Target, CMP-binding-factor 1 from Staphylococcus (possibly a single domain): MRNIENLNPGDSVDHFFLVHKATQGVTAQGKDYMTLHLQDKSGEIEAKFWTATKNDMATIKPEEIVHVKGDIINYRGNKQMKVNQIRLATTEDQLKTEQFVDGALYHRQKYKKRFLIIC

Starting binder, a 74-residue minibinder: SRRRRRKMRELVREARAKLKQLRKAKDKDDFIMYSEQIQDILKELKELMGDDPEFRRAYAEIARALEEARRRRQ

Predicted starting complex, target first:
């Protein structure tokens, strides 16, 4: 049971998510980082990738499937993920976007917006 | 107000606890995370504290400790 809704602070993850949102932030000291909103069929979780590189920011985009190794924390009453490692899924992972969204919502929301499912 | 002061006390307590975690952080990503969490808390505290001397002193102490931790890491 690795669904987002079942994750609690102290848990670790080592599996795949769909990127719903990806934004770049800058720390007070000027270091770039990423904030991601990662989803599966059960929900969505905000994730911080504090050591993101320029390549990560250029390649990790909304509607991509990613493999994430991370830890779940509690930050001020909300669960959040700290990303330790992240990569794009490849065709060898044999994943489809449908696996990460409700089937009814998938057809309604994104399929007609030229979202290309290449993996 | 009483609600505002309670919130400020909670912010100070949280920031101090995060400072302890920051000082113990071994990993680069943990250090960055705690550092940014403290920064966020200080920003909120600054918005609430006005000229209150108790909280201005607490703010200055925490900010100094955060800056010192950042320098030591480098």
């Amino acid at each position: 049971m690795r669904n987002i809704e079942n994750l609690n602070p102290g848990d670790s993850v080592d599996h795949f998510f769909l990127v719903h949102k990806a934004t770049q932030g800058v720390t007070a000291q000027g270091k770039d980082y990423m904030t991601l909103h990662l989803q599966d069929k059960s929900g969505e979780i905000e994730a911080k990738f504090w050591t993101a590189t320029k390549n990560d920011m250029a390649t990790i985009k909304p509607e991509e499937i990613v493999h994430v190794k991370g830890d779940i924390i509690n930050y001020r009453g909300n669960k959040q993920m700290k990303v330790n490692q992240i990569r794009l899924a490849t065709t060898e992972d044999q994943l489809k976007t449908e696996q990460f969204v409700d089937g009814a919502l998938y057809h309604r929301q994104k399929y007609k917006k030229r979202f290309l499912i290449i993996c | 107000s009483r609600r505002r002061r309670r919130k400020m006390r909670e912010l100070v307590r949280e920031a101090r606890a995060k400072l302890k975690q920051l000082r113990k952080a071994k990993d680069k990503d943990d250090f960055i995370m705690y550092s940014e969490q403290i920064q966020d808390i200080l920003k909120e505290l600054k918005e609430l504290m006005g000229d209150d001397p108790e909280f201005r002193r607490a703010y200055a102490e925490i900010a100094r400790a955060l800056e010192e931790a950042r320098r030591r890491r480098q």

The site comprised strands bearing the target's T27, K31, Y75 and K82, and loops bearing its A28, Q29, W50, T51 and R76. The binder met it mainly through helix 2, with contributions from helices 1 and 3. All structures and binding outcomes here were predicted computationally, not measured. Each round mutated the parent, the best binder so far, and was ranked against it.

## Round 1: Helix 2

In K28E+E36Q+I41L, the binder's K28 had rested on target T51, and I41 had grazed Y75. E36 had packed against target T27 and W50 and hydrogen-bonded to the A28 backbone. The variant ranked level with the parent and was not kept. Q36 preserved those contacts, suggesting that charge was dispensable there. E28 grazed target K31 and L41 packed on R76, while binder E14 lost its salt bridge to R76.

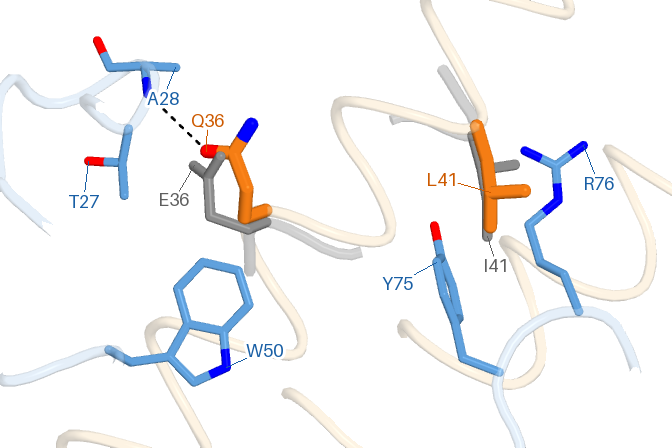
E36Q and I41L near target T27, A28, W50, Y75 and R76, with old side chains gray, new ones orange and target residues blue. In every panel, a dashed line is a polar contact in that particular model; only those that persist from model to model count as bonds in the text.

## Round 2: Positions 11, 35 and 36

L11M+S35A+E36D altered E36 and two residues that lightly touched target R76 and Q29, respectively. It ranked lower. D36 retained only W50, probably being too short to reach T27 and A28. M11 and A35 made no steady contact, and binder E14 left R76.

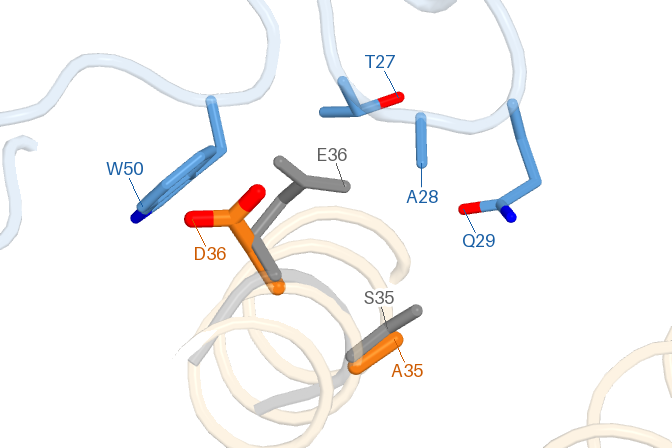
E36D and S35A near target T27, A28, Q29 and W50.

## Round 3: Positions 32, 36 and 70

I32N+E36H+R70L replaced E36 along with I32, which lay against target K31 and W50, and R70, which packed on and hydrogen-bonded to Q29 from helix 3. The ranking fell sharply, and no reliable pose emerged. Polar asparagine may have suited the tryptophan poorly, though its effect was not isolated.

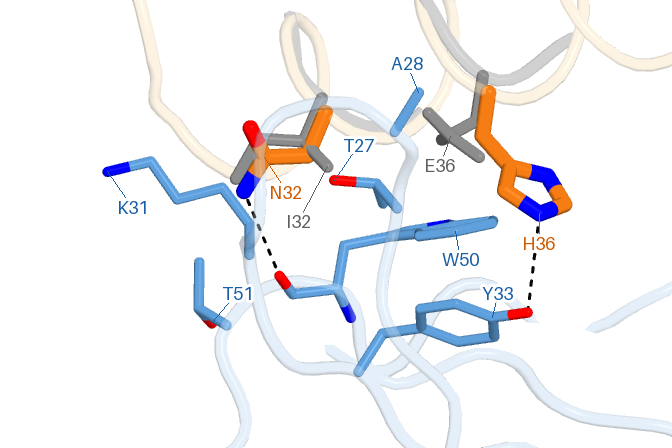
I32N and E36H near target T27, A28, K31, Y33, W50 and T51.

## Round 4: Positions 33 and 70

M33G+R70T changed the methionine lying against target W50 and K82, and the arginine at Q29. This variant ranked far lower and could not be placed confidently. Glycine offers no side chain for packing and destabilizes helices, either of which could have contributed.

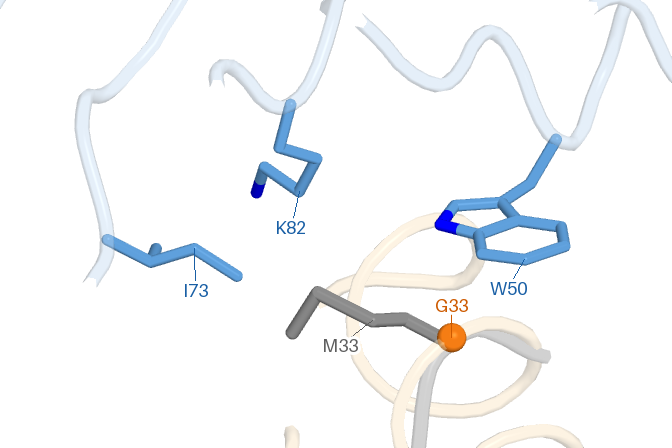
M33G near target W50, I73 and K82.

## Round 5: Positions 28 and 36

K28D+E36R reversed the charges of residues touching target T51 and the T27, A28 and W50 patch. It ranked far lower, with an uncertain pose. Arginine may have been too bulky for that patch.

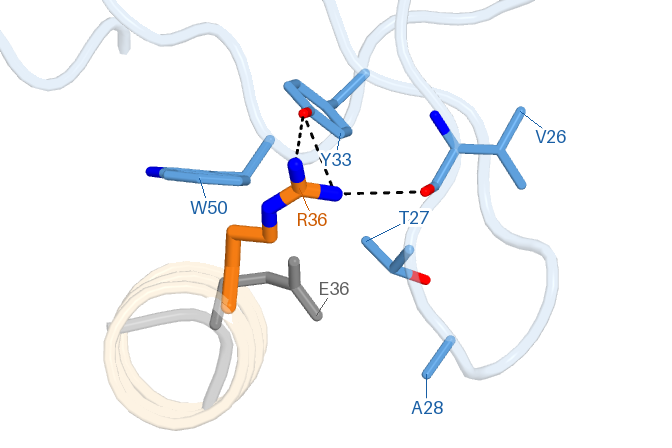
E36R near target V26, T27, A28, Y33 and W50.

## Round 6: Positions 30, 36 and 41

D30Y+E36R+I41T combined arginine at 36 with changes to D30, salt-bridged to target K82, and I41, at the edge of Y75. A far lower rank followed, without a dependable pose. Tyrosine could not supply the salt bridge, but R36 was also suspect.

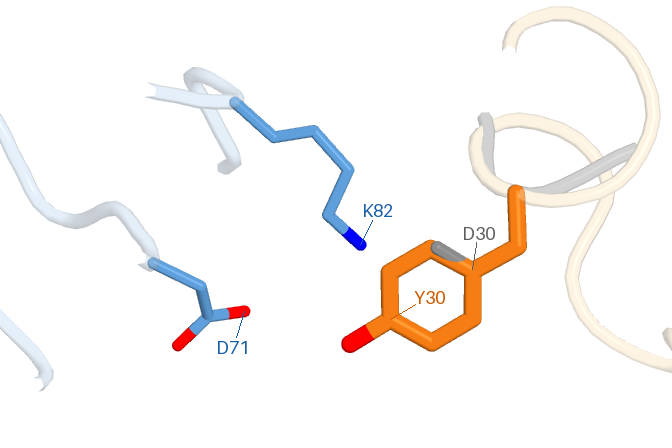
D30Y, overlaid on the parent's pose, near target D71 and K82.

## Round 7: Positions 35, 36 and 39

S35N+E36G+Q39T changed three residues facing the target's T27 to Q29 stretch, including Q39, which packed on A28. The design ranked far lower and had no trustworthy placement. Glycine presumably surrendered the packing and hydrogen bond of E36.

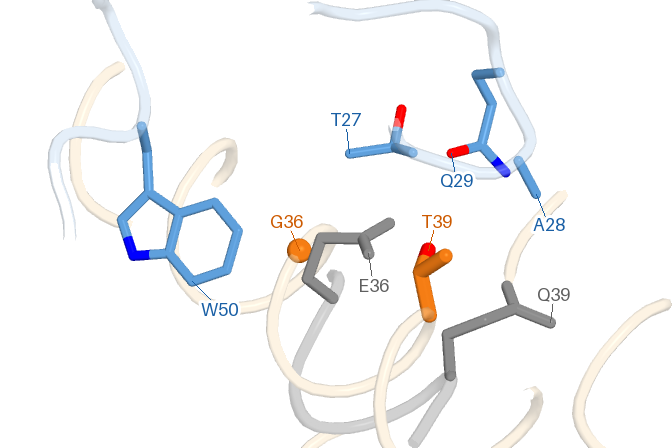
E36G and Q39T near target T27, A28, Q29 and W50.

## Round 8: Positions 39 and 70

Q39M+R70Y exchanged the residues on target A28 and Q29. The pair ranked lower. Both new side chains kept their packing, but the hydrogen bond to Q29 disappeared, which alone need not explain the decline.

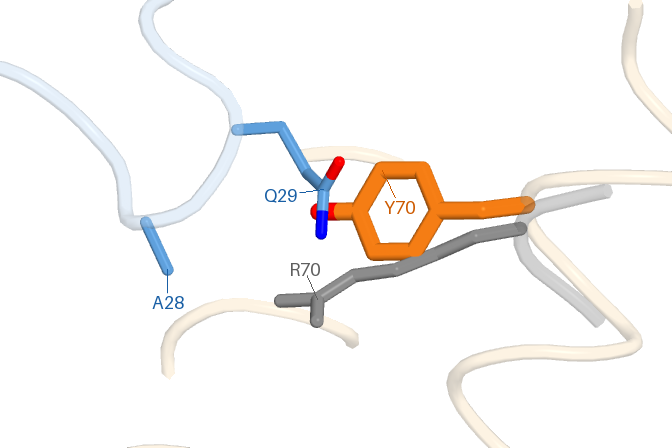
R70Y near target A28 and Q29.

## Round 9: Positions 28, 39 and 70

K28E+Q39H+R70I replaced residues resting on target T51, A28 and Q29, respectively. It ranked higher and became the parent. All three kept their packing partners, and the hydrogen bond to Q29 was again lost, so it was evidently dispensable. The contacts did not explain the gain.

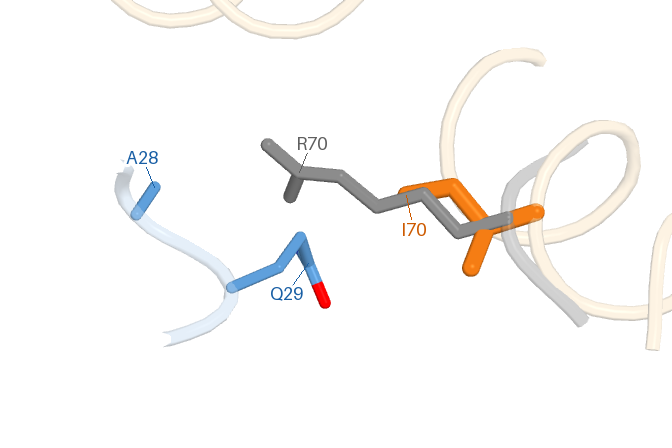
R70I near target A28 and Q29.

## Round 10: Positions 11, 30 and 36

L11F+D30E+E36N altered a light contact with target R76, a salt bridge to K82, and E36. The variant ranked far lower. F11 still grazed R76, but E30 only brushed K82, binder D29 stopped packing on that lysine, and N36 missed the A28 backbone. Side-chain length probably mattered at 30, 36 or both.

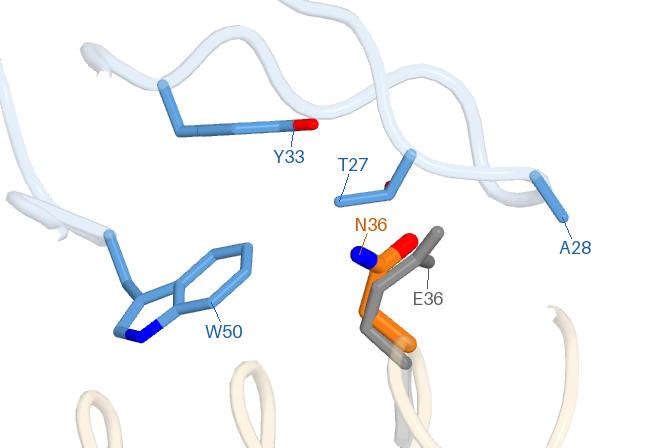
E36N near target T27, A28, Y33 and W50.

## Round 11: Positions 29, 36 and 70

In D29Y+E36K+I70T, binder D29 had packed and salt-bridged with target K82, E36 had held the A28 backbone, and I70 had rested on Q29. The result ranked far lower. Y29 hydrogen-bonded to the target's K48 and V83 backbones and packed widely, and binder E28 paired with K31. These gains apparently could not offset losing the K82 bridge, the A28 hydrogen bond and binder H39's packing.

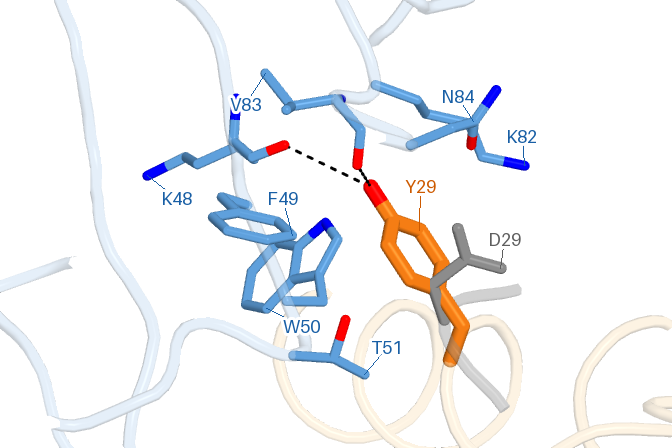
D29Y near target K48, F49, W50, T51, K82, V83 and N84.

## Round 12: Positions 29, 36 and 44

D29E+E36Q+E44T changed E36 and the acids paired with target K82 and R76. It ranked lower. Q36 again kept its contacts, whereas E29 turned to hydrogen-bond with target T51 and T44 had no steady partner. The two lost salt bridges were the likelier cause.

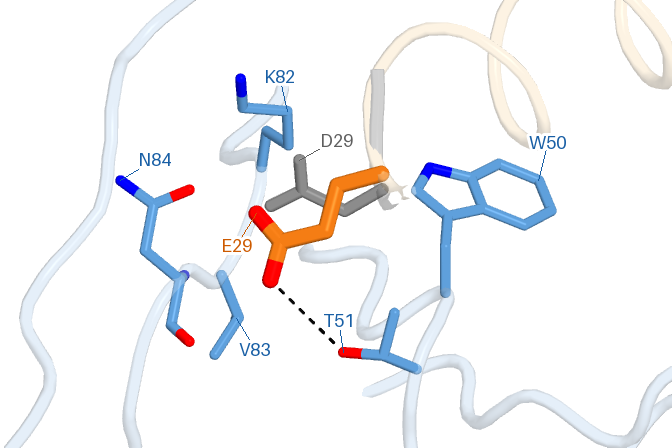
D29E near target W50, T51, K82, V83 and N84.

## Round 13: Positions 36, 39 and 70

E36H+H39Q+I70R replaced E36 and restored the original residues facing target A28 and Q29. The combination ranked lower. R70 regained its hydrogen bond, but Q39 made only glancing contact, and H36 packed on target Y33 and W50 without T27 or A28. Either histidine or the reversions could have been responsible.

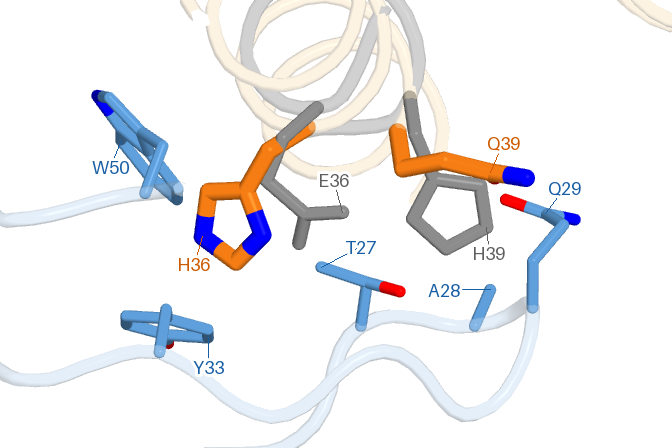
E36H and H39Q near target T27, A28, Q29, Y33 and W50.

## Round 14: Positions 27 and 44

D27K+E44D changed a loop residue without steady target contact and the acid paired with R76. It ranked higher and was carried forward. D44 kept the bridge, while binder I41 packed on R76, S35 hydrogen-bonded to Q29, and Q37 formed a backbone hydrogen bond with Y75. The shorter acid may have seated helix 2 closer, though the mutations were not separated. K27 lay near target K82 despite their like charges.

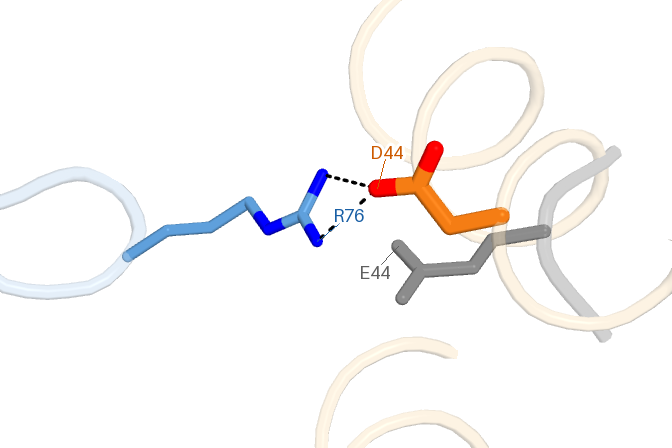
E44D near target R76.

## Round 15: Positions 33, 39 and 70

M33D+H39N+I70L replaced residues packed on target W50 and K82, A28, and Q29, respectively. The rank dropped steeply, and the pose became unreliable. As in round 4, losing methionine's nonpolar surface beside W50 was a plausible cause.

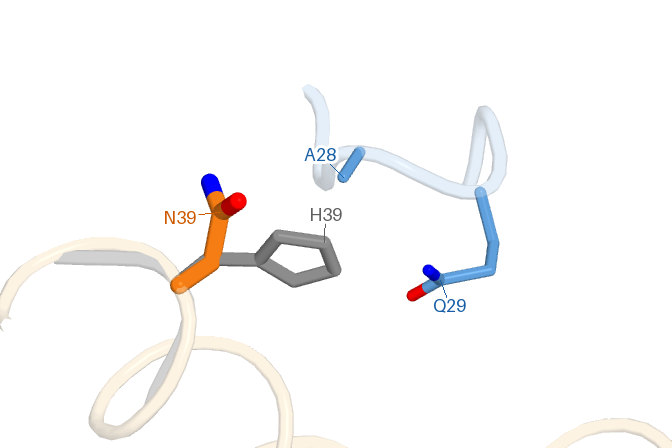
H39N, overlaid on the parent's pose, near target A28 and Q29.

## Round 16: Positions 7, 36 and 44

K7E+E36D+D44Y changed a lysine near target R76, the glutamate at the A28 backbone, and the acid bridging to R76. It ranked lower. D36 again touched only W50, Y44 packed on R76 without a salt bridge, and E7 found no partner. Binder S35 and I41 also lost contacts, and these losses seemingly outweighed a new hydrogen bond from binder D40 to Y75.

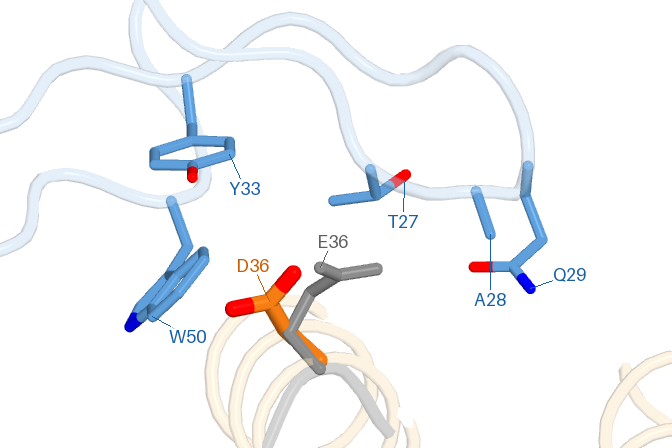
E36D near target T27, A28, Q29, Y33 and W50.

## Round 17: Positions 11, 14 and 65

In L11D+E14D+A65G, L11 had grazed target R76, E14 had salt-bridged to it, and A65 had no steady contact. This variant ranked higher and replaced the parent. D11 took over the bridge while D14 only brushed R76, perhaps giving better geometry. The hydrogen bonds of binder S35 and Q37 vanished, so the contacts explained the gain only partly.

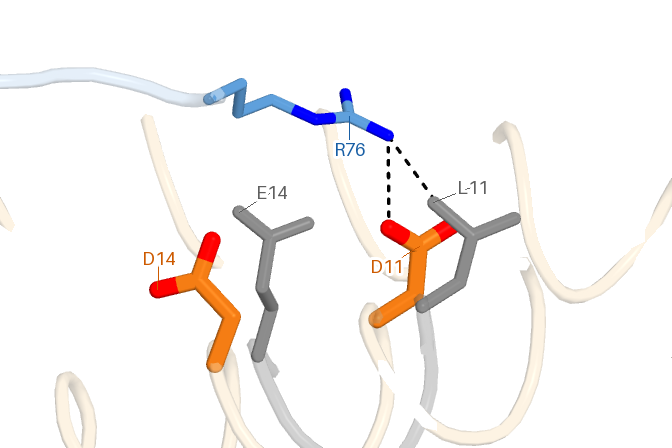
E14D and L11D near target R76.

## Round 18: Positions 47 and 72

E47R+R72A altered residues in helices 2 and 3 that lacked steady target contacts. The ranking was essentially unchanged, and the parent stayed. Neither replacement engaged the target, which probably explained the indifference.

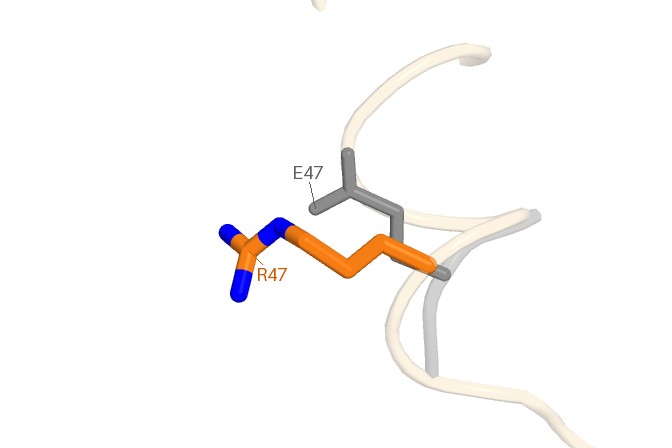
E47R, with no target residue close enough to draw.

## Round 19: Positions 5 and 55

R5L+F55A changed noncontacting residues in helices 1 and 3. It ranked about level and was not adopted. Both positions stayed out of the interface, consistent with a minor role in predicted binding.

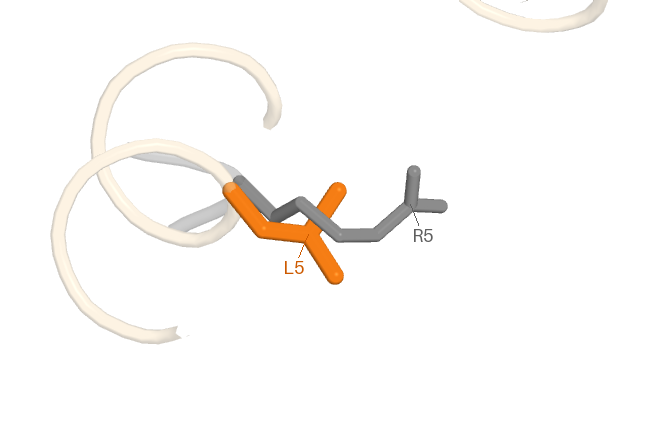
R5L, with no target residue close enough to draw.

## What the target favored

The best design came from round 17 and carried L11D+E14D+D27K+K28E+Q39H+E44D+A65G+R70I. It ranked far higher than the start, with a confidently predicted interface.

Final binder: SRRRRRKMREDVRDARAKLKQLRKAKKEDDFIMYSEQIHDILKDLKELMGDDPEFRRAYAEIARGLEEAIRRRQ

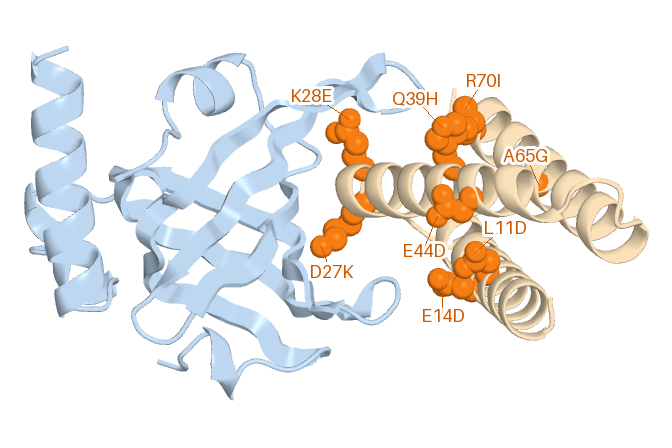
The final complex, with the target pale blue, the binder pale orange and side chains differing from the start as orange spheres.

The predictions favored a nonpolar center flanked by acids. Binder I32 and M33 covered target W50, while E36 packed on T27 and W50 and reached the A28 backbone, a role glutamine also filled. Aspartates at 29 and 30 paired with target K82, and those at 11 and 44 with R76. Around them, binder K18 and Q37 packed on Y75, I41 on R76, H39 on A28, and I70 on Q29.

Because mutations came in groups, individual preferences remained inferences. The predictions argued against glycine or polar replacements at 32 and 33 where tried, shorter, basic or ring-bearing side chains at 36, and lengthening the aspartates at K82. They also disfavored giving up the salt bridges to K82 and R76, even for more extensive packing.